Nanobody variants against a PIN domain-containing protein

The target was a PIN domain-containing protein from Candidatus Thermoplasmatota, or possibly one domain of it: MRAVILDTNALMMPYQFGINIERELSRLLGVCRIIVPTAVVEEVEKLSQQDGEVGRAATLGLSIIKKRGFRLMECAHKGDDGVIEAALKVDGAIVTNDKELKQKAKELELSVIYLRGGNRLEMEEELL

The starting binder was a nanobody (VHH) of 120 residues: EVQLVESGGGLVQPGGSLRLSCAASGFTSSDYIDHWVRQAPGKGLEWIGRILSSGKAMYAPSLKSLVTISRDNSKNTLYLQMNSLRAEDTATYYCVRVDTISDGGFEEHWGQGTTVTVSS

The site combined a helical patch of the target (Leu88, Lys89, Val90, Leu108), strand residues (Arg33, Ile35, Arg71, Met73) and acidic loop residues (Asp91, Glu109). At the start, the binder's CDR1 loop lay against target residues 89 to 91, while CDR2 and the framework met target Leu88, Asp91, Leu108 and Glu109. CDR3 reached from target Lys89 across to the strands.

All structures and binding effects described here were computed, not measured. Residues are numbered sequentially along each chain, not by an antibody scheme, and every mutation was made in the binder.

Design 1. Phe106Met, in CDR3, was predicted to weaken binding relative to the starting design. The phenylalanine had rested against target Met73 and Val90, and with methionine the binder could not be placed reliably. A flat, rigid ring may suit this nonpolar surface better than a flexible chain.

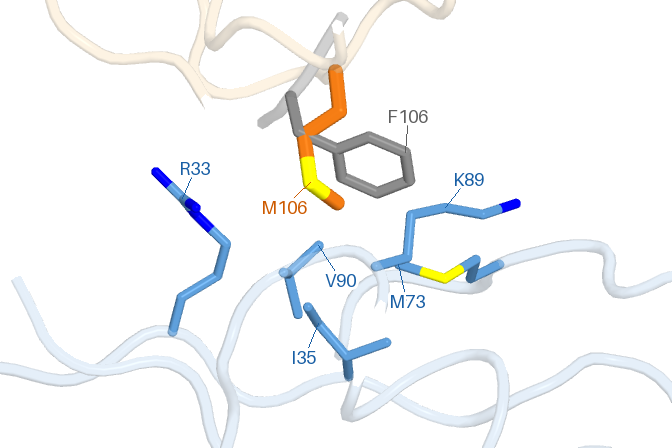
Phe106Met, with the old side chain in gray, the new one in orange, and target Arg33, Ile35, Met73, Lys89 and Val90 in blue. These views use one predicted model apiece and draw its polar contacts as dashes; the text follows the consensus of the predictions, so the two can differ.

Design 2. Gly105Trp, in CDR3, was predicted to weaken binding. The glycine had only grazed target Arg33 and Arg71, and the variant gave no trustworthy model of the complex. The loop may have had no room for so large a side chain.

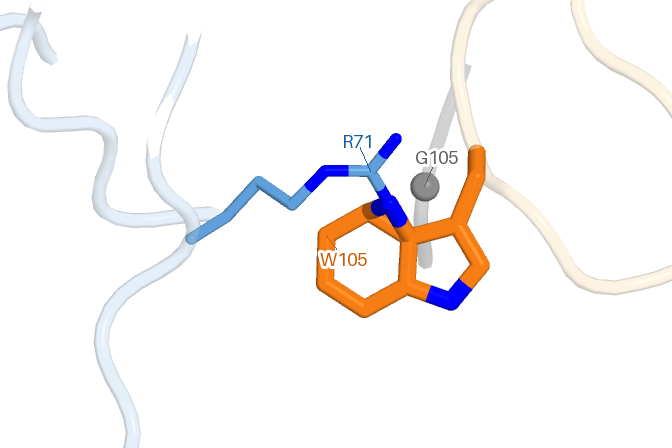
Gly105Trp beside target Arg71.

Design 3. Gly104Leu, one position earlier, weakened predicted binding. This glycine also lay lightly against target Arg33 and Arg71, and leucine left the binder's placement uncertain. Glycine allows backbone angles that other residues disfavor, so it can matter while making little contact.

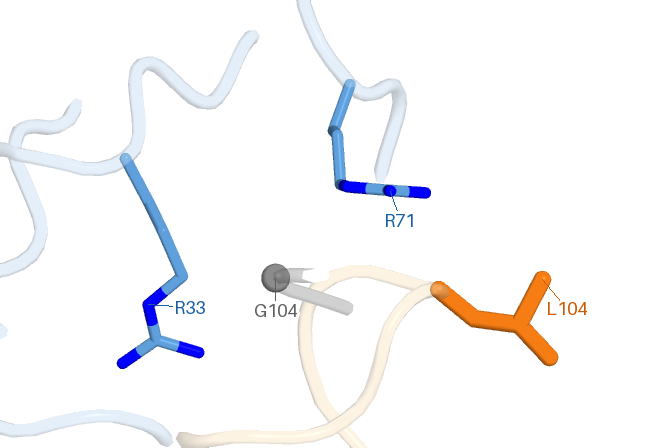
Gly104Leu laid onto the earlier design's pose, with target Arg33 and Arg71.

Design 4. Gly105Pro was predicted to weaken binding, so the start remained the best design so far. The glancing contact with target Arg33 and Arg71 gave way to an unreliable model. Since both proline and tryptophan did worse here, the loop probably relied on glycine's small size or flexibility.

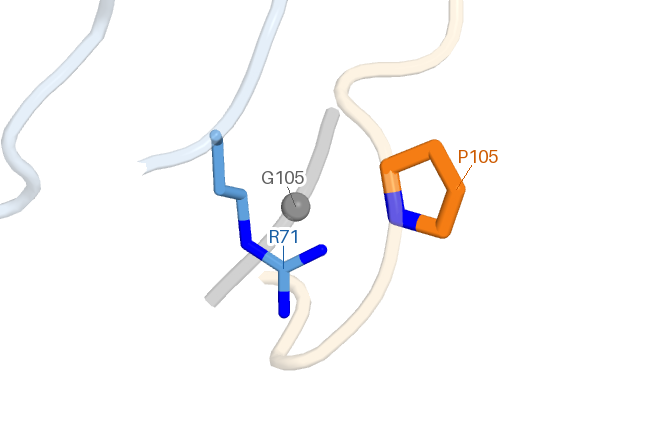
Gly105Pro laid onto the earlier design's pose, with target Arg71.

Design 5. Met58Lys, in CDR2, was predicted to strengthen binding and was carried forward. Methionine had leaned on target Leu108 and Glu109, whereas lysine formed a hydrogen bond to the backbone of target Glu109 and a salt bridge with target Glu126. A long side chain with a positive tip seems better matched to this acidic region than a nonpolar one.

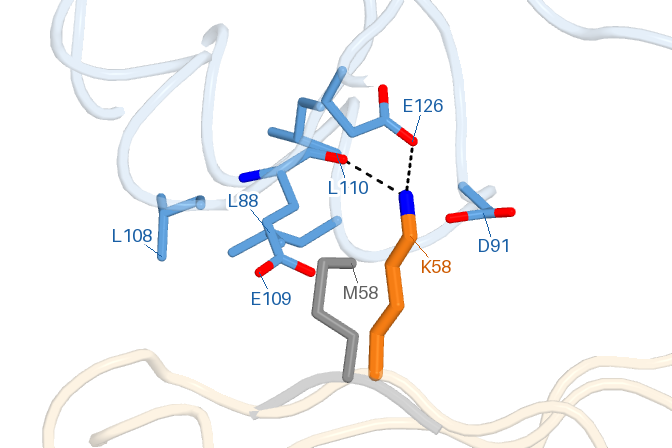
Met58Lys among target Leu88, Asp91, Leu108, Glu109, Leu110 and Glu126.

Design 6. Ile33Thr, in CDR1, was predicted to weaken binding greatly compared with design 5. Isoleucine had packed against target Val90, and no dependable complex emerged with threonine. Threonine is similarly branched but smaller and polar, which suggests that this contact needed nonpolar bulk.

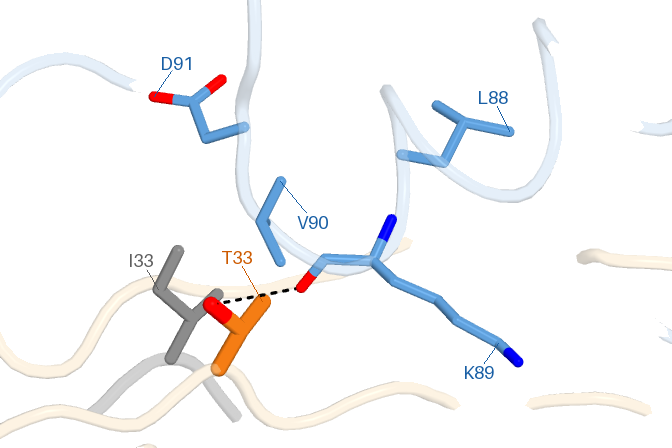
Ile33Thr facing target Leu88, Lys89, Val90 and Asp91.

Design 7. Ile101Phe, in CDR3, was predicted to strengthen binding and joined Met58Lys in the best design so far. Isoleucine had made no consistent contact, but the backbone of Phe101 hydrogen-bonded to target Arg33. Binder Thr100 also gained packing against target Arg33, as did binder Phe106 against target Arg71. None of these contacts involved the new ring, so it may have helped by shaping the loop.

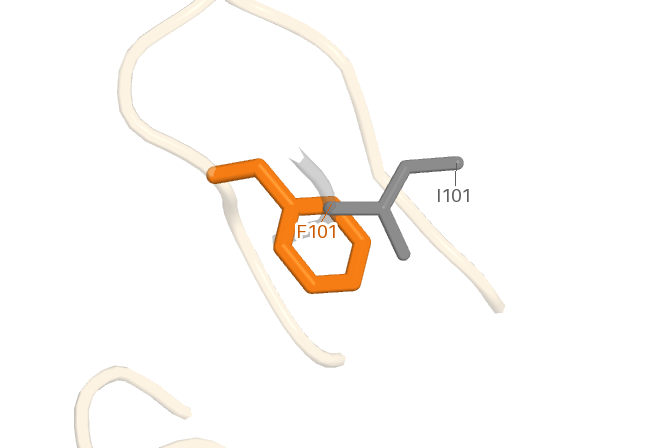
Ile101Phe, with no target residue close enough to be drawn.

Design 8. Val98Ala, in CDR3, sharply weakened predicted binding relative to design 7. Valine had merely brushed target Lys89 and Val90, yet the alanine variant could not be positioned with confidence. Such faint contacts do not explain so large a loss.

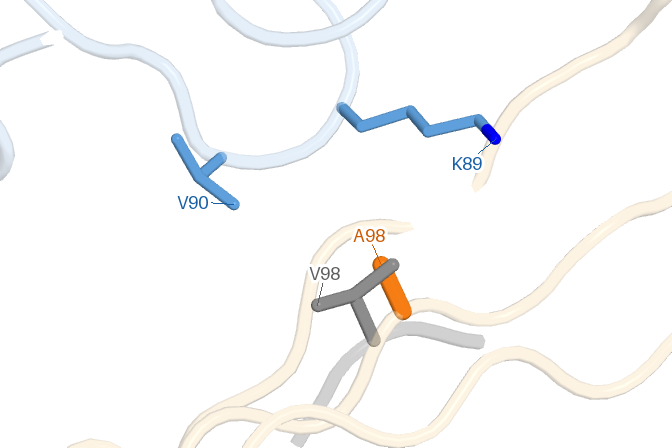
Val98Ala near target Lys89 and Val90.

Design 9. Ser102Ala, in CDR3, left predicted binding about the same and was not kept. Both residues just skimmed target Met1, so the serine hydroxyl appeared dispensable. Binder Phe106 lost its packing against target Arg71 without evident cost.

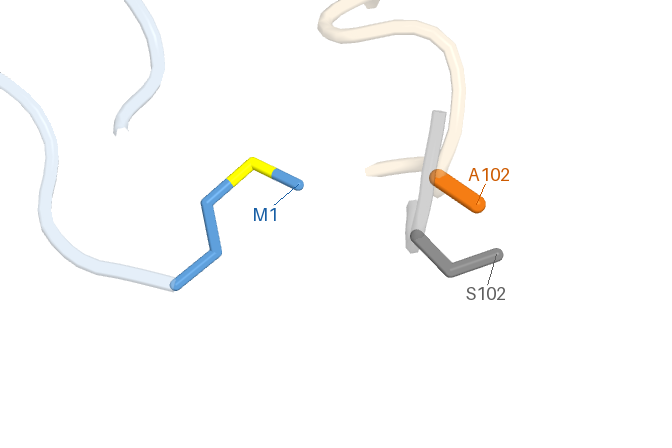
Ser102Ala near target Met1.

Design 10. His35Trp, in CDR1, was predicted to weaken binding. Like histidine, tryptophan packed against target Lys89 and hydrogen-bonded to its backbone. Binder Trp47 and Arg50 gained packing against that lysine, and Arg50 added a hydrogen bond to the backbone of target Leu88. However, the salt bridges from binder Lys58 to target Asp91 and from binder Glu108 to target Lys89, both present in design 7, disappeared. The larger ring may have displaced charge pairs worth more than the added contacts.

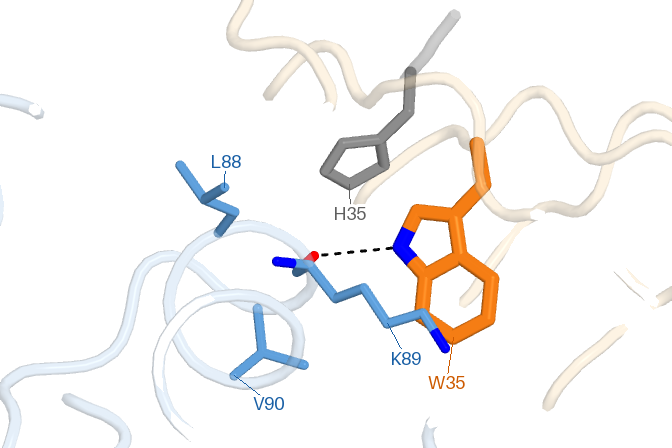
His35Trp beside target Leu88, Lys89 and Val90.

Design 11. Glu108Tyr, in CDR3, was predicted to weaken binding severely. Glutamate had both lain against target Lys89 and formed a salt bridge with it, while tyrosine yielded no credible bound arrangement. A bulky neutral ring cannot replace that charge pair and may also have crowded the site.

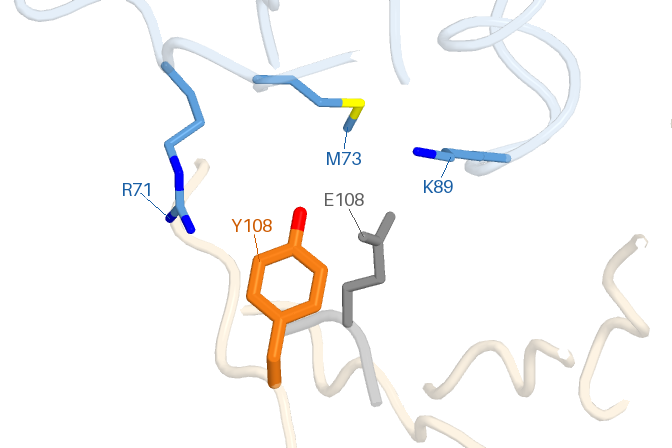
Glu108Tyr with target Arg71, Met73 and Lys89.

Design 12. Glu108Arg also brought a large drop in predicted binding. It removed the acidic partner of target Lys89, and the binder's position became uncertain. Placing a positive charge next to that lysine probably turned attraction into repulsion.

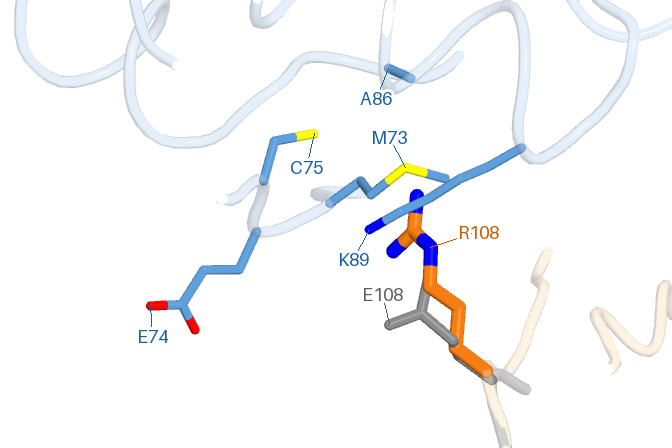
Glu108Arg laid onto the earlier design's pose, with target Met73, Glu74, Cys75, Ala86 and Lys89.

Design 13. Val98Gln was predicted to weaken binding greatly. Valine's contact with target Lys89 and Val90 had been marginal, but glutamine, like alanine, gave no reliable complex. With both a smaller residue and a longer polar one faring badly, valine's compact nonpolar shape may have supported the base of CDR3.

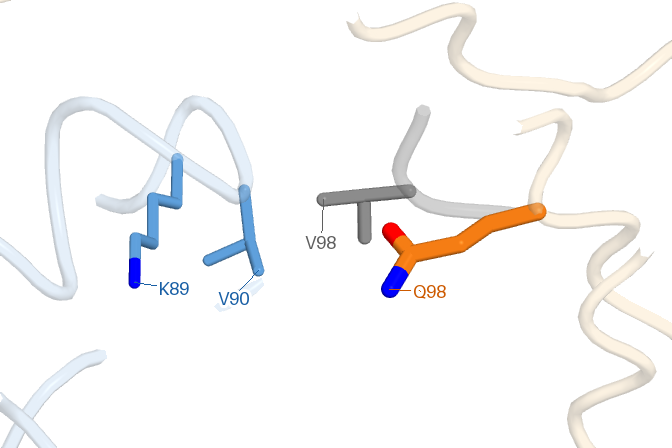
Val98Gln near target Lys89 and Val90.

Design 14. Phe101Leu weakened predicted binding. The backbone hydrogen bond to target Arg33 vanished, and leucine found no lasting contact. Binder Phe106 also came away from target Arg71, although binder Leu52 gained packing against target Asp91. Neither leucine nor isoleucine supported the hydrogen bond, which fits the idea that the aromatic ring helped position the loop.

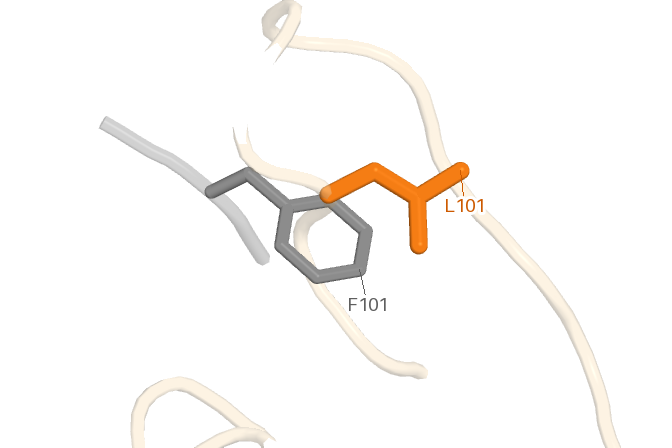
Phe101Leu, with no target residue close enough to be drawn.

Design 15. Phe106Leu was predicted to weaken binding. In design 7 the ring had sat against target Ile35, Arg71 and Met73, whereas leucine met target Arg33, Arg71 and Val90. Binder Leu52 again picked up contact with target Asp91. Together with the methionine variant, this suggests that being nonpolar was not enough, and that the ring's size and shape mattered.

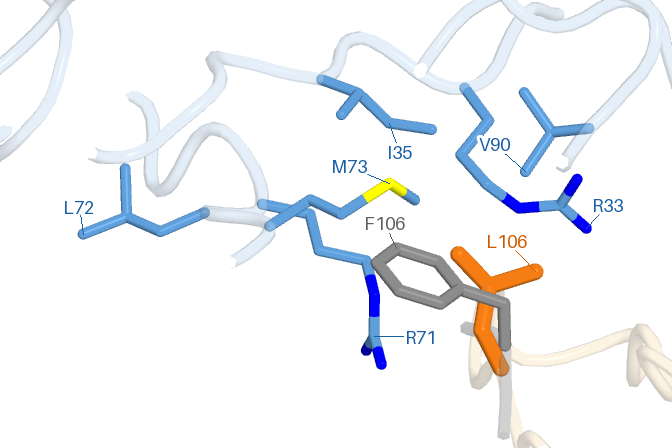
Phe106Leu among target Arg33, Ile35, Arg71, Leu72, Met73 and Val90.

Design 16. Glu108Thr was predicted to weaken binding, leaving design 7 as the best design so far. Threonine lost both the packing and the salt bridge with target Lys89. It cost less than tyrosine or arginine, perhaps because a small neutral residue removes the attraction without adding bulk or repulsion.

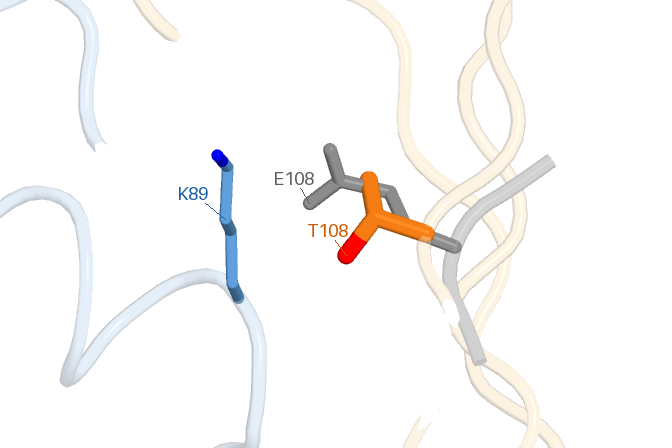
Glu108Thr beside target Lys89.

Design 17. Thr100Leu, in CDR3, was predicted to strengthen binding over design 7 and was kept. Both residues packed against target Arg33, but with leucine the backbone of binder Gly105 gained a hydrogen bond to that arginine. Binder Phe106 gave up its contact with target Arg71. Leucine may fit better along the nonpolar stem of target Arg33, steadying its charged tip against the loop.

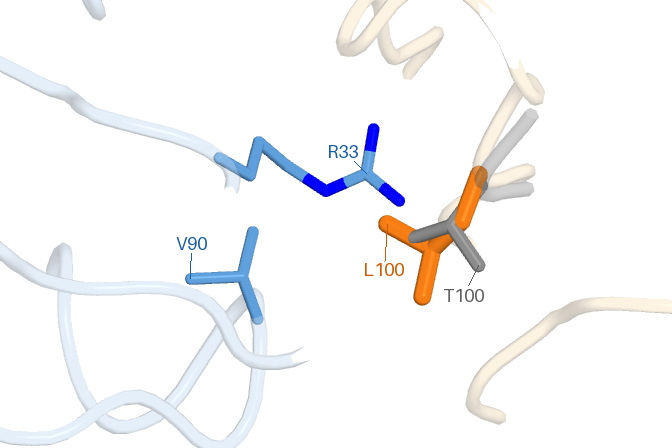
Thr100Leu with target Arg33 and Val90.

The best design overall was design 17, which carried Met58Lys, Thr100Leu and Ile101Phe. Its interface was modelled with confidence, and it was predicted to bind far better than the start.

Its sequence was: EVQLVESGGGLVQPGGSLRLSCAASGFTSSDYIDHWVRQAPGKGLEWIGRILSSGKAKYAPSLKSLVTISRDNSKNTLYLQMNSLRAEDTATYYCVRVDLFSDGGFEEHWGQGTTVTVSS

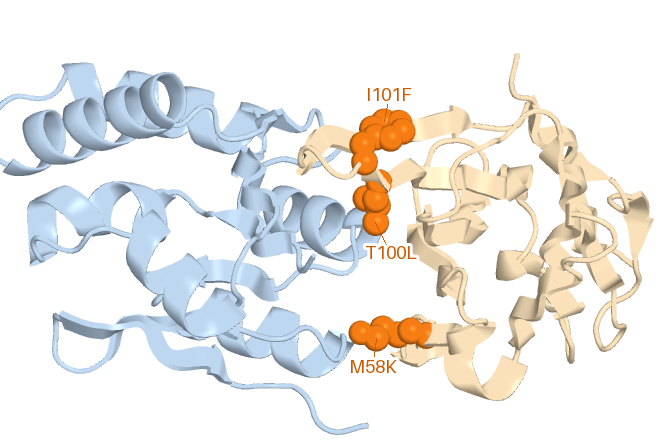
The whole final complex, with the target in pale blue, the binder in pale orange and the side chains that differ from the start as orange spheres.

Against this target, the predictions favored a binder with complementary charges: Glu108 opposite target Lys89, and Lys58 among target Asp91 and Glu109. Binder Arg50 and Lys64 also paired with those acids, though neither was varied. At the helical patch, the preferred binder residues were nonpolar Ile33 against target Val90, moderately sized His35 against target Lys89, and compact Val98 nearby.

Along the strands, the predictions favored a CDR3 that offered backbone hydrogen bonds to target Arg33 and Arg71. That loop did best with leucine at 100, phenylalanine at 101, glycines at 104 and 105, and the ring of Phe106 over target Ile35 and Met73, while position 102 accepted serine or alanine. The binder changes most strongly disfavored were threonine at 33, a smaller or polar residue at 98, and an aromatic or positive residue at 108. The predictions also argued against removing the charge at 108, enlarging residue 35, replacing either glycine, or trading either phenylalanine for a nonaromatic side chain.